The starting design was a nanobody set against a response regulator transcription factor from Chloroflexota, possibly just one domain of that protein.

Target sequence: MRRRRDRDPVDQLSPREVDVLTALARGRANKEIDQDLSIGEETVKTHVSNILSKLHLANRTQAAIYGLQQRLVPLDDALE

Starting nanobody: EVQLVESGGGLVQAGGSLRLSCVASGISLRNLILAWYRQPPGNERDWVATIYDEEANYADSVKGRFTVSRDNAKNTLYLQMNSLEPEDTATYYCWDLSNRIWGQGTLVTVSS

Modelled complex:
Amino acid sequence: MRRRRDRDPVDQLSPREVDVLTALARGRANKEIDQDLSIGEETVKTHVSNILSKLHLANRTQAAIYGLQQRLVPLDDALE
Amino acid sequence: EVQLVESGGGLVQAGGSLRLSCVASGISLRNLILAWYRQPPGNERDWVATIYDEEANYADSVKGRFTVSRDNAKNTLYLQMNSLEPEDTATYYCWDLSNRIWGQGTLVTVSS
Repeated sequence: MRRRRDRDPVDQLSPREVDVLTALARGRANKEIDQDLSIGEETVKTHVSNILSKLHLANRTQAAIYGLQQRLVPLDDALE
Repeated sequence: EVQLVESGGGLVQAGGSLRLSCVASGISLRNLILAWYRQPPGNERDWVATIYDEEANYADSVKGRFTVSRDNAKNTLYLQMNSLEPEDTATYYCWDLSNRIWGQGTLVTVSS
């Protein structure tokens, strides 16, 4: 039971934040993320801000790189 | 086996400087998102700094005093700590966010 890695920053992302991170790794803009998830562009901005804050990343480019490193998106798809 | 090993901690007077090292074995630090955290005695682990490539960001409490850097040839992450204050007393950990690996920690004690 347990257990967990309560101090692991990645475990702090909500399921919706993981969805947004996946879209960032695909190179999607906020409007496209809104279209995919139907949550509103302001909500997308909030999720991006929360991801950066929880992972302590400087910008959305670093978040996209992190998403690729976690293999949320196959590299070939991200390069197109 | 992948390991991150911090060193360079010790006892230092307020106003002093220390440089911490985190040496990796079993993995290259190249292209990884790396960070320093610290855990003051009796408290939770707090974020200090993150670096990817040459771009770093810092917690407000250490901006202007601490500098994170990396030397890929030596497979080492560094934290230069200047103008140390007693509140900087903590065990400092390096963190590989890309692979979710923690180091074992090095203790820094800043006396007044």

Numbering runs sequentially along each chain rather than by an antibody scheme. Every structure and outcome here was computed, and nothing was measured at the bench.

In CDR1, the binder's I33 lay against target L57 and Y66, and the backbone of N31 hydrogen-bonded to target Q69. In CDR2, T50 bonded to the backbone of target H56, Y52 rested on target Q62 and I65, and E55 bonded to target N59 and Q62. In CDR3, W95 covered target D8 and P9, L97 met target L55 and Y66, S98 bonded to target Q69 and Q70, and R100 reached target V10 and Q70. Framework residues Y37 and W47 leaned on target P9 and H56, respectively. Each mutant was made from the reference, the best design up to that point.

With L32->S and L97->I swapped in, the binder ended up weaker in the prediction. L32 had only brushed target Q69, and serine made no lasting contact. Isoleucine at 97 kept target Y66 and added a backbone bond to Q70 but lost L55, perhaps because it branches closer to the backbone. The binder's R100 also traded target V10 for a salt bridge with D8.

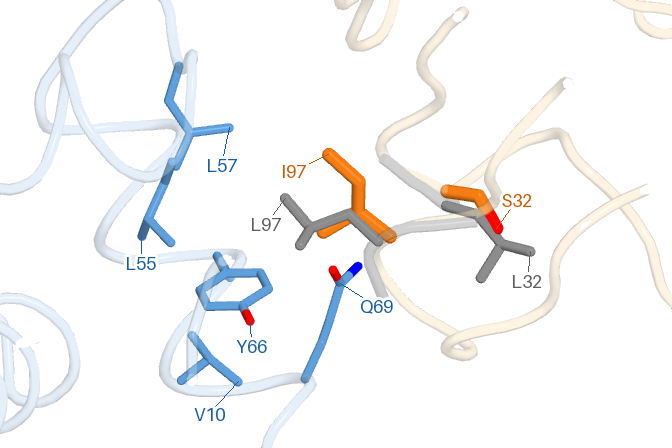
L97->I and L32->S near target L55, Y66 and Q69, with old side chains gray, new ones orange and target residues blue. In every panel, a dashed line is a polar contact in that particular model; a bond that most other predictions lack is treated as absent in the text.

Introducing I33->V and W95->L gave a decline in predicted binding. The shorter valine lost target Y66 and only grazed L57, while leucine at 95 held target P9 but not D8. New contacts from the binder's L97, S98 and R100 apparently did not make up for the smaller side chains.

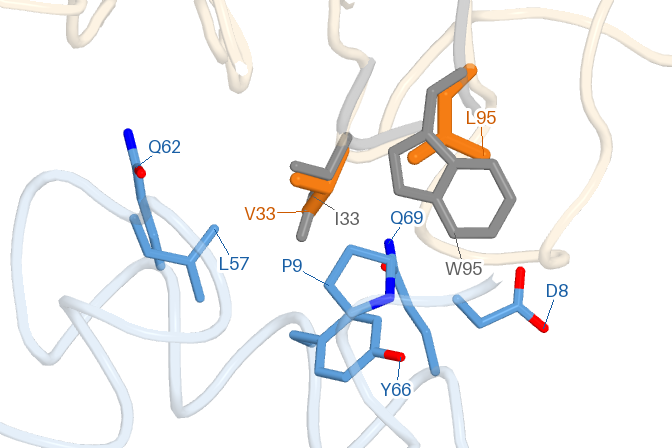
I33->V and W95->L with target D8, P9, L57 and Y66.

Benchmarked against the reference, the T50->Q and W95->M mutant ranked higher for predicted binding and became the new reference. Glutamine, longer than threonine, bonded to the backbone of target L55 as well as H56 and lay against H56. Methionine made only light contact with target D8 and P9, while the binder's L97 picked up P9. Either change could have supplied the gain.

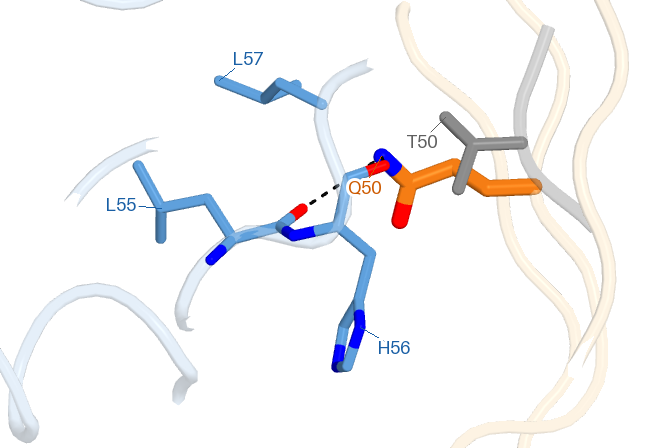
T50->Q beside target L55, H56 and L57.

The Y52->F and S98->A mutant looked like a worse binder than the reference in the model. Phenylalanine sat on target Q62 and I65 as tyrosine had. Alanine, which has no hydroxyl, touched target Y66 and Q69 but lost serine's bonds to Q69 and Q70, the likelier source of the decline.

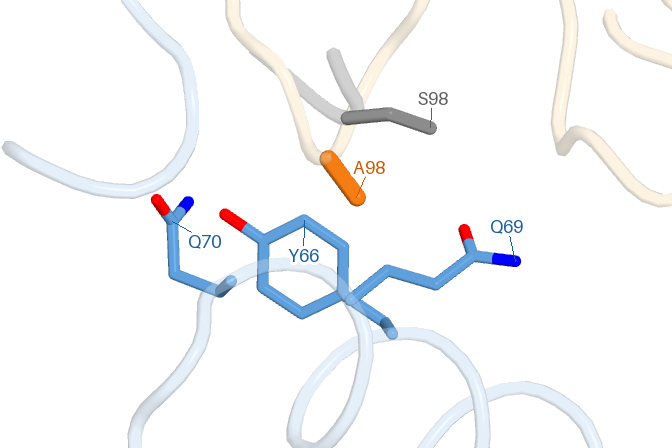
S98->A beside target Y66, Q69 and Q70.

Relative to the reference, Q50->V and S98->Y made the predicted interaction far weaker, and no reliable binding arrangement emerged. Valine cannot make glutamine's side-chain bonds to the target backbone, and tyrosine may have been too bulky for the spot beside target Q69 and Q70.

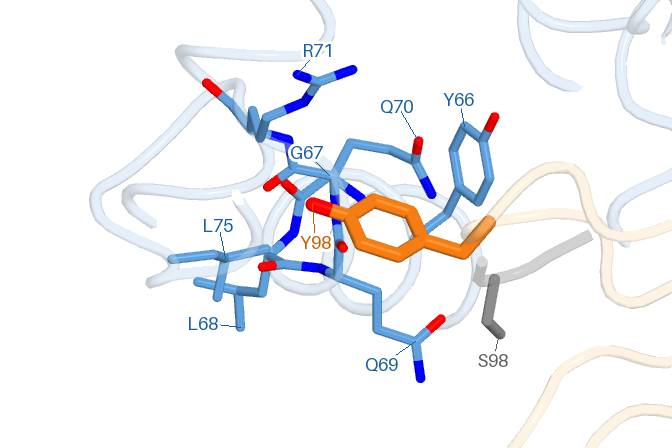
S98->Y laid onto the earlier design's pose, among target residues including Y66, Q69 and Q70.

Swapping in N31->G and Q50->T left a binder predicted to bind about as well as the reference, which stayed in place. Glycine kept the bond to target Q69, which comes from the backbone. Threonine went back to bonding with target H56 alone. Unless the changes offset each other, glutamine's extra contacts counted for little.

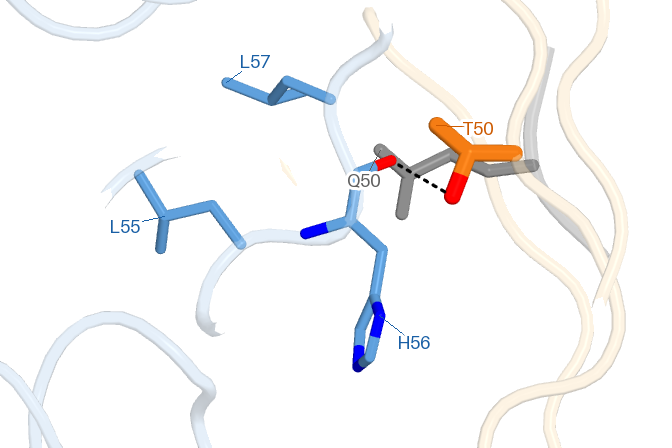
Q50->T beside target L55, H56 and L57.

Introducing S98->N alone produced a steep decline in predicted binding. Serine had bonded to target Q69 and Q70, and asparagine can form such bonds too. This mutant could not be placed on the target with confidence, however, so no contacts explained the drop.

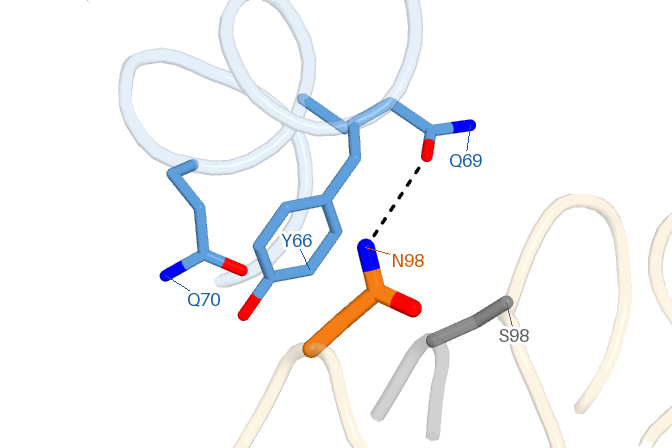
S98->N with target Y66, Q69 and Q70.

Against the reference, the N31->L and Y52->L mutant ranked lower for predicted binding. Position 31 kept its backbone bond to target Q69, and leucine at 52 still met target Q62 and I65. The contacts did not account for the result, though a flat ring may cover that helix better than a branched chain.

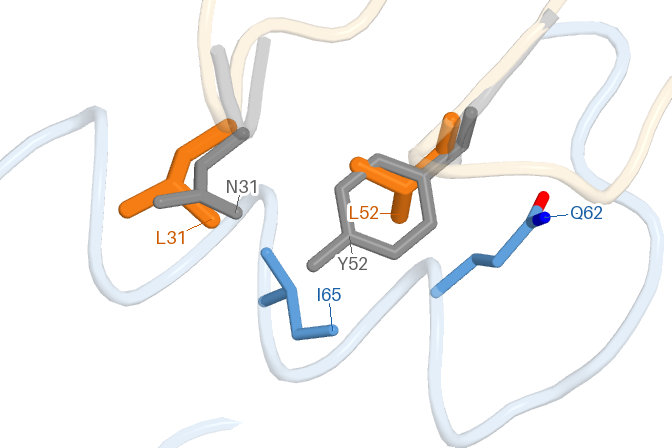
Y52->L and N31->L, with target Q62 and I65.

The M95->F mutant looked like a better binder in the model and took over as the reference, retaining Q50. Methionine had grazed target D8 and P9, and phenylalanine grazed only D8, while the binder's E55 gained contact with target A58. This hardly explained the improvement. The rigid ring may have helped to support CDR3.

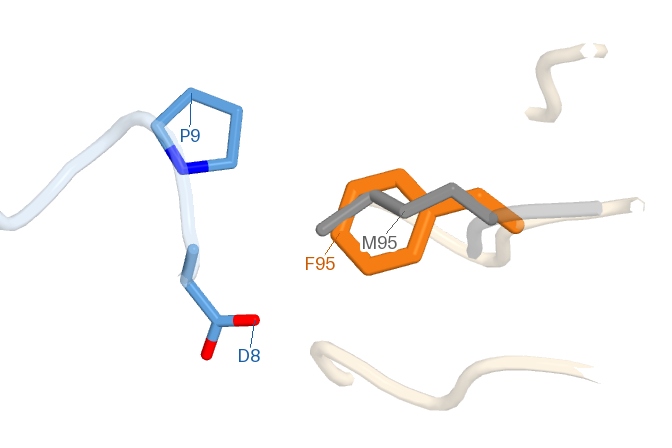
M95->F beside target D8 and P9.

Relative to the reference, I33->L made the modelled interaction weaker. Leucine kept target L57 and Y66 and even reached Q62. As the two side chains are the same size, isoleucine's shape probably suited this hydrophobic patch better.

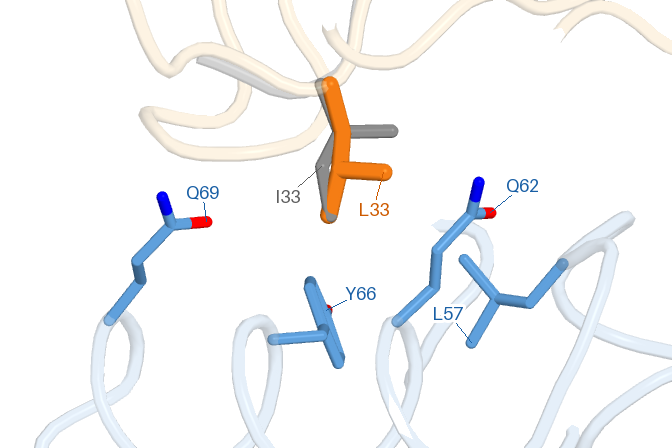
I33->L among target L57, Q62, Y66 and Q69.

With Y52->F and F95->E swapped in, the binder ended up far weaker in the prediction, with no dependable placement on the target. The change at 52 only removed a hydroxyl from the ring facing target Q62 and I65. Glutamate was the stronger suspect, since it put a negative charge where phenylalanine had been close to the acidic target D8.

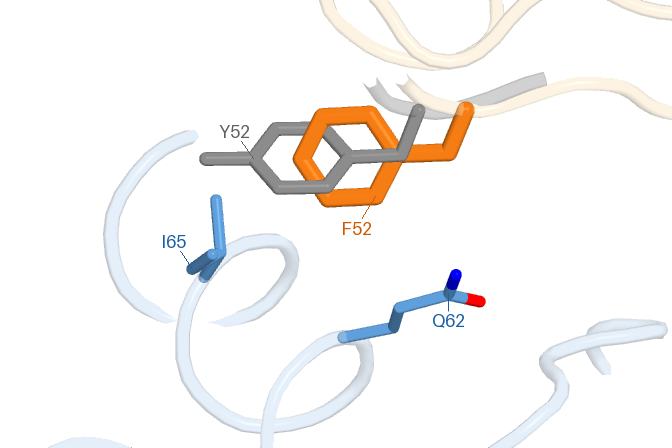
Y52->F with target Q62 and I65.

Introducing I33->W and R100->N brought a large decline in predicted binding. Tryptophan spread beyond target L57 and Y66 to Q62 and I65 and bonded to Q69, but the binder's Y52 lost target Q62, and E55 lost target A58 and N59. Asparagine replaced arginine's salt bridge to target D8 with a neutral hydrogen bond and touched V10. Crowding of CDR2, the lost charge or both may have outweighed the added contacts.

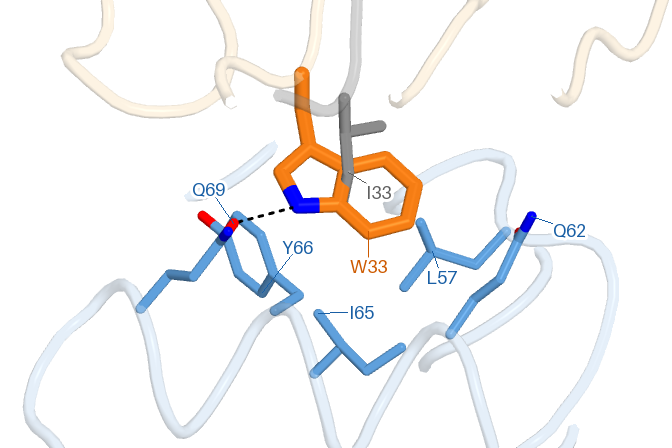
I33->W among target L57, Q62, I65, Y66 and Q69.

Compared with the reference, the N31->L and F95->M mutant ranked lower for predicted binding. The backbone bond from 31 to target Q69 survived again. Methionine rested on target P9 where phenylalanine had skimmed D8, and the binder's R100 lost its salt bridge to D8. This agreed with the earlier preference for phenylalanine, although L31 may have contributed.

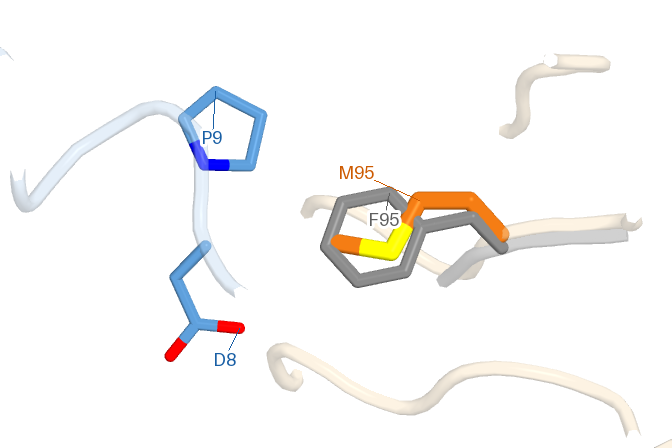
F95->M beside target D8 and P9.

The S98->Q mutant looked like a much worse binder than the reference in the model. Glutamine kept serine's bond to target Q69 and the backbone bond to Q70, and also lay against Q69. The contacts gave no reason for so large a drop, but the longer side chain may have been hard to accommodate.

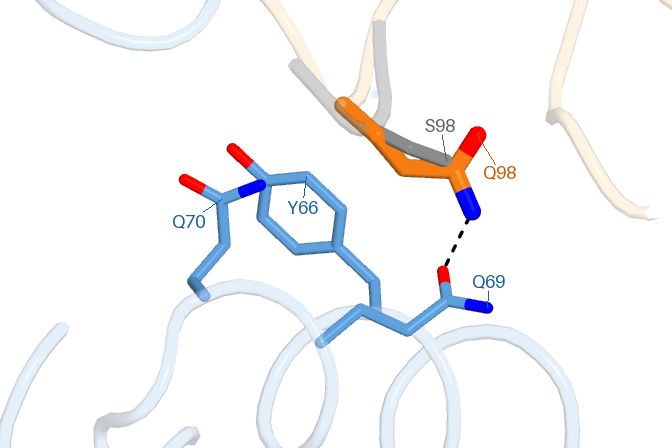
S98->Q beside target Y66, Q69 and Q70.

Relative to the reference, E55->T and L97->M made the predicted interaction far weaker. Threonine, shorter and uncharged, lost glutamate's bonds to target N59 and Q62 and barely reached A58 and Q62. Methionine kept target Y66 and added L55. The visible loss was thus at 55, though neither change was tested alone.

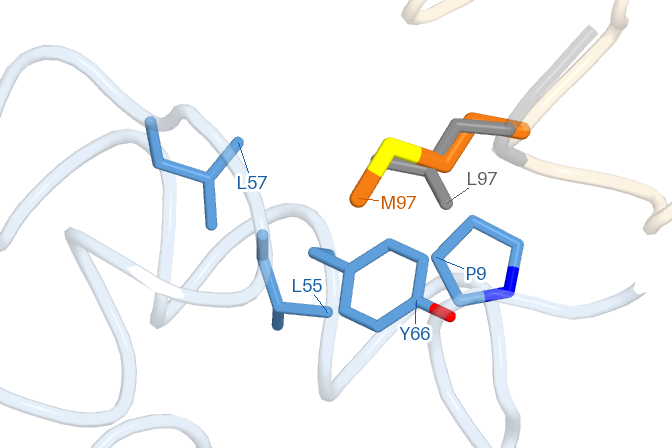
L97->M among target P9, L55, L57 and Y66.

With Y52->F and S98->N swapped in, the binder ended up stronger in the prediction, and both changes were kept. Phenylalanine held target Q62 and I65. Asparagine kept serine's bonds and added a side-chain bond to target Q70. The binder's Y37 and F95 settled against target P9 and D8, respectively, although E55 lost target A58 and N59, and R100 came near the like-charged target R5. S98->N had fared far worse alongside Y52 and M95, so its value seemed to depend on F52, F95 or both.

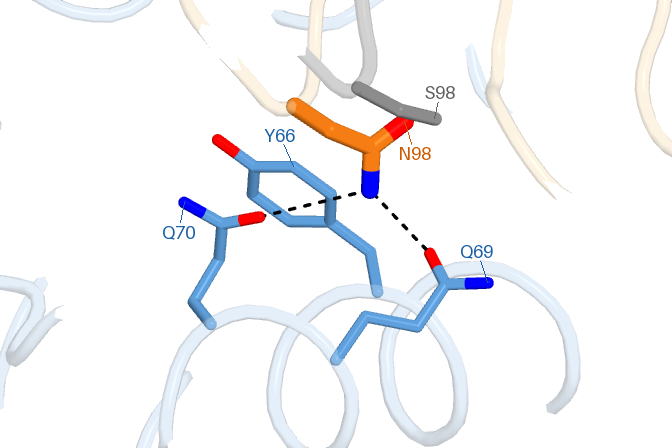
S98->N beside target Y66, Q69 and Q70.

That mutant was the best design overall. It carried T50->Q, Y52->F, W95->F and S98->N, had a confidently modelled interface, and was predicted to bind far better than the start.

Final nanobody: EVQLVESGGGLVQAGGSLRLSCVASGISLRNLILAWYRQPPGNERDWVAQIFDEEANYADSVKGRFTVSRDNAKNTLYLQMNSLEPEDTATYYCFDLNNRIWGQGTLVTVSS

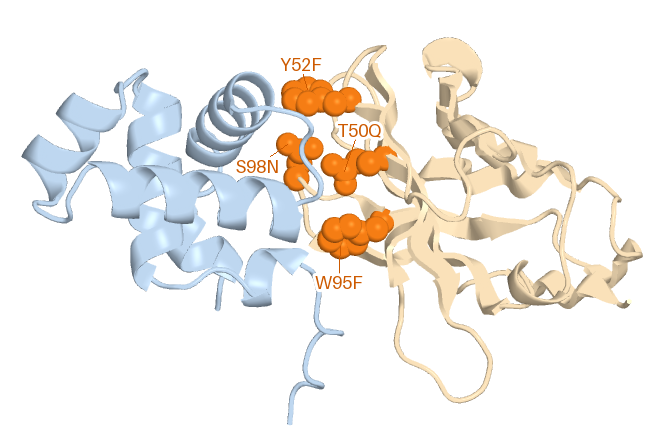
The final complex, with the target pale blue, the binder pale orange and side chains that differ from the start as orange spheres.

For this target, the predictions favored hydrophobic side chains of particular shapes: isoleucine at 33 on target L57 and Y66, leucine at 97 on target L55 and Y66, and aromatic rings at 52, on target Q62 and I65, and at 95, on target D8 and P9. Around these, the favored design had polar partners: Q50 for the backbone of target L55 and H56, where threonine may serve as well, E55 for target Q62, and R100 for the acidic target D8 and D11. Framework Y37, W47 and W102 added contact but were never varied. Position 98, facing target Q69 and Q70, did best with a compact hydrogen-bonding side chain, either serine or, alongside F52 and F95, asparagine.

The predictions argued against leucine at 33 and glutamine at 98. On the less certain evidence of paired changes, they also disfavored valine or tryptophan at 33, leucine at 31, alanine or tyrosine at 98, an acid at 95, and giving up E55 or R100. Extra contacts alone were a poor guide to predicted binding.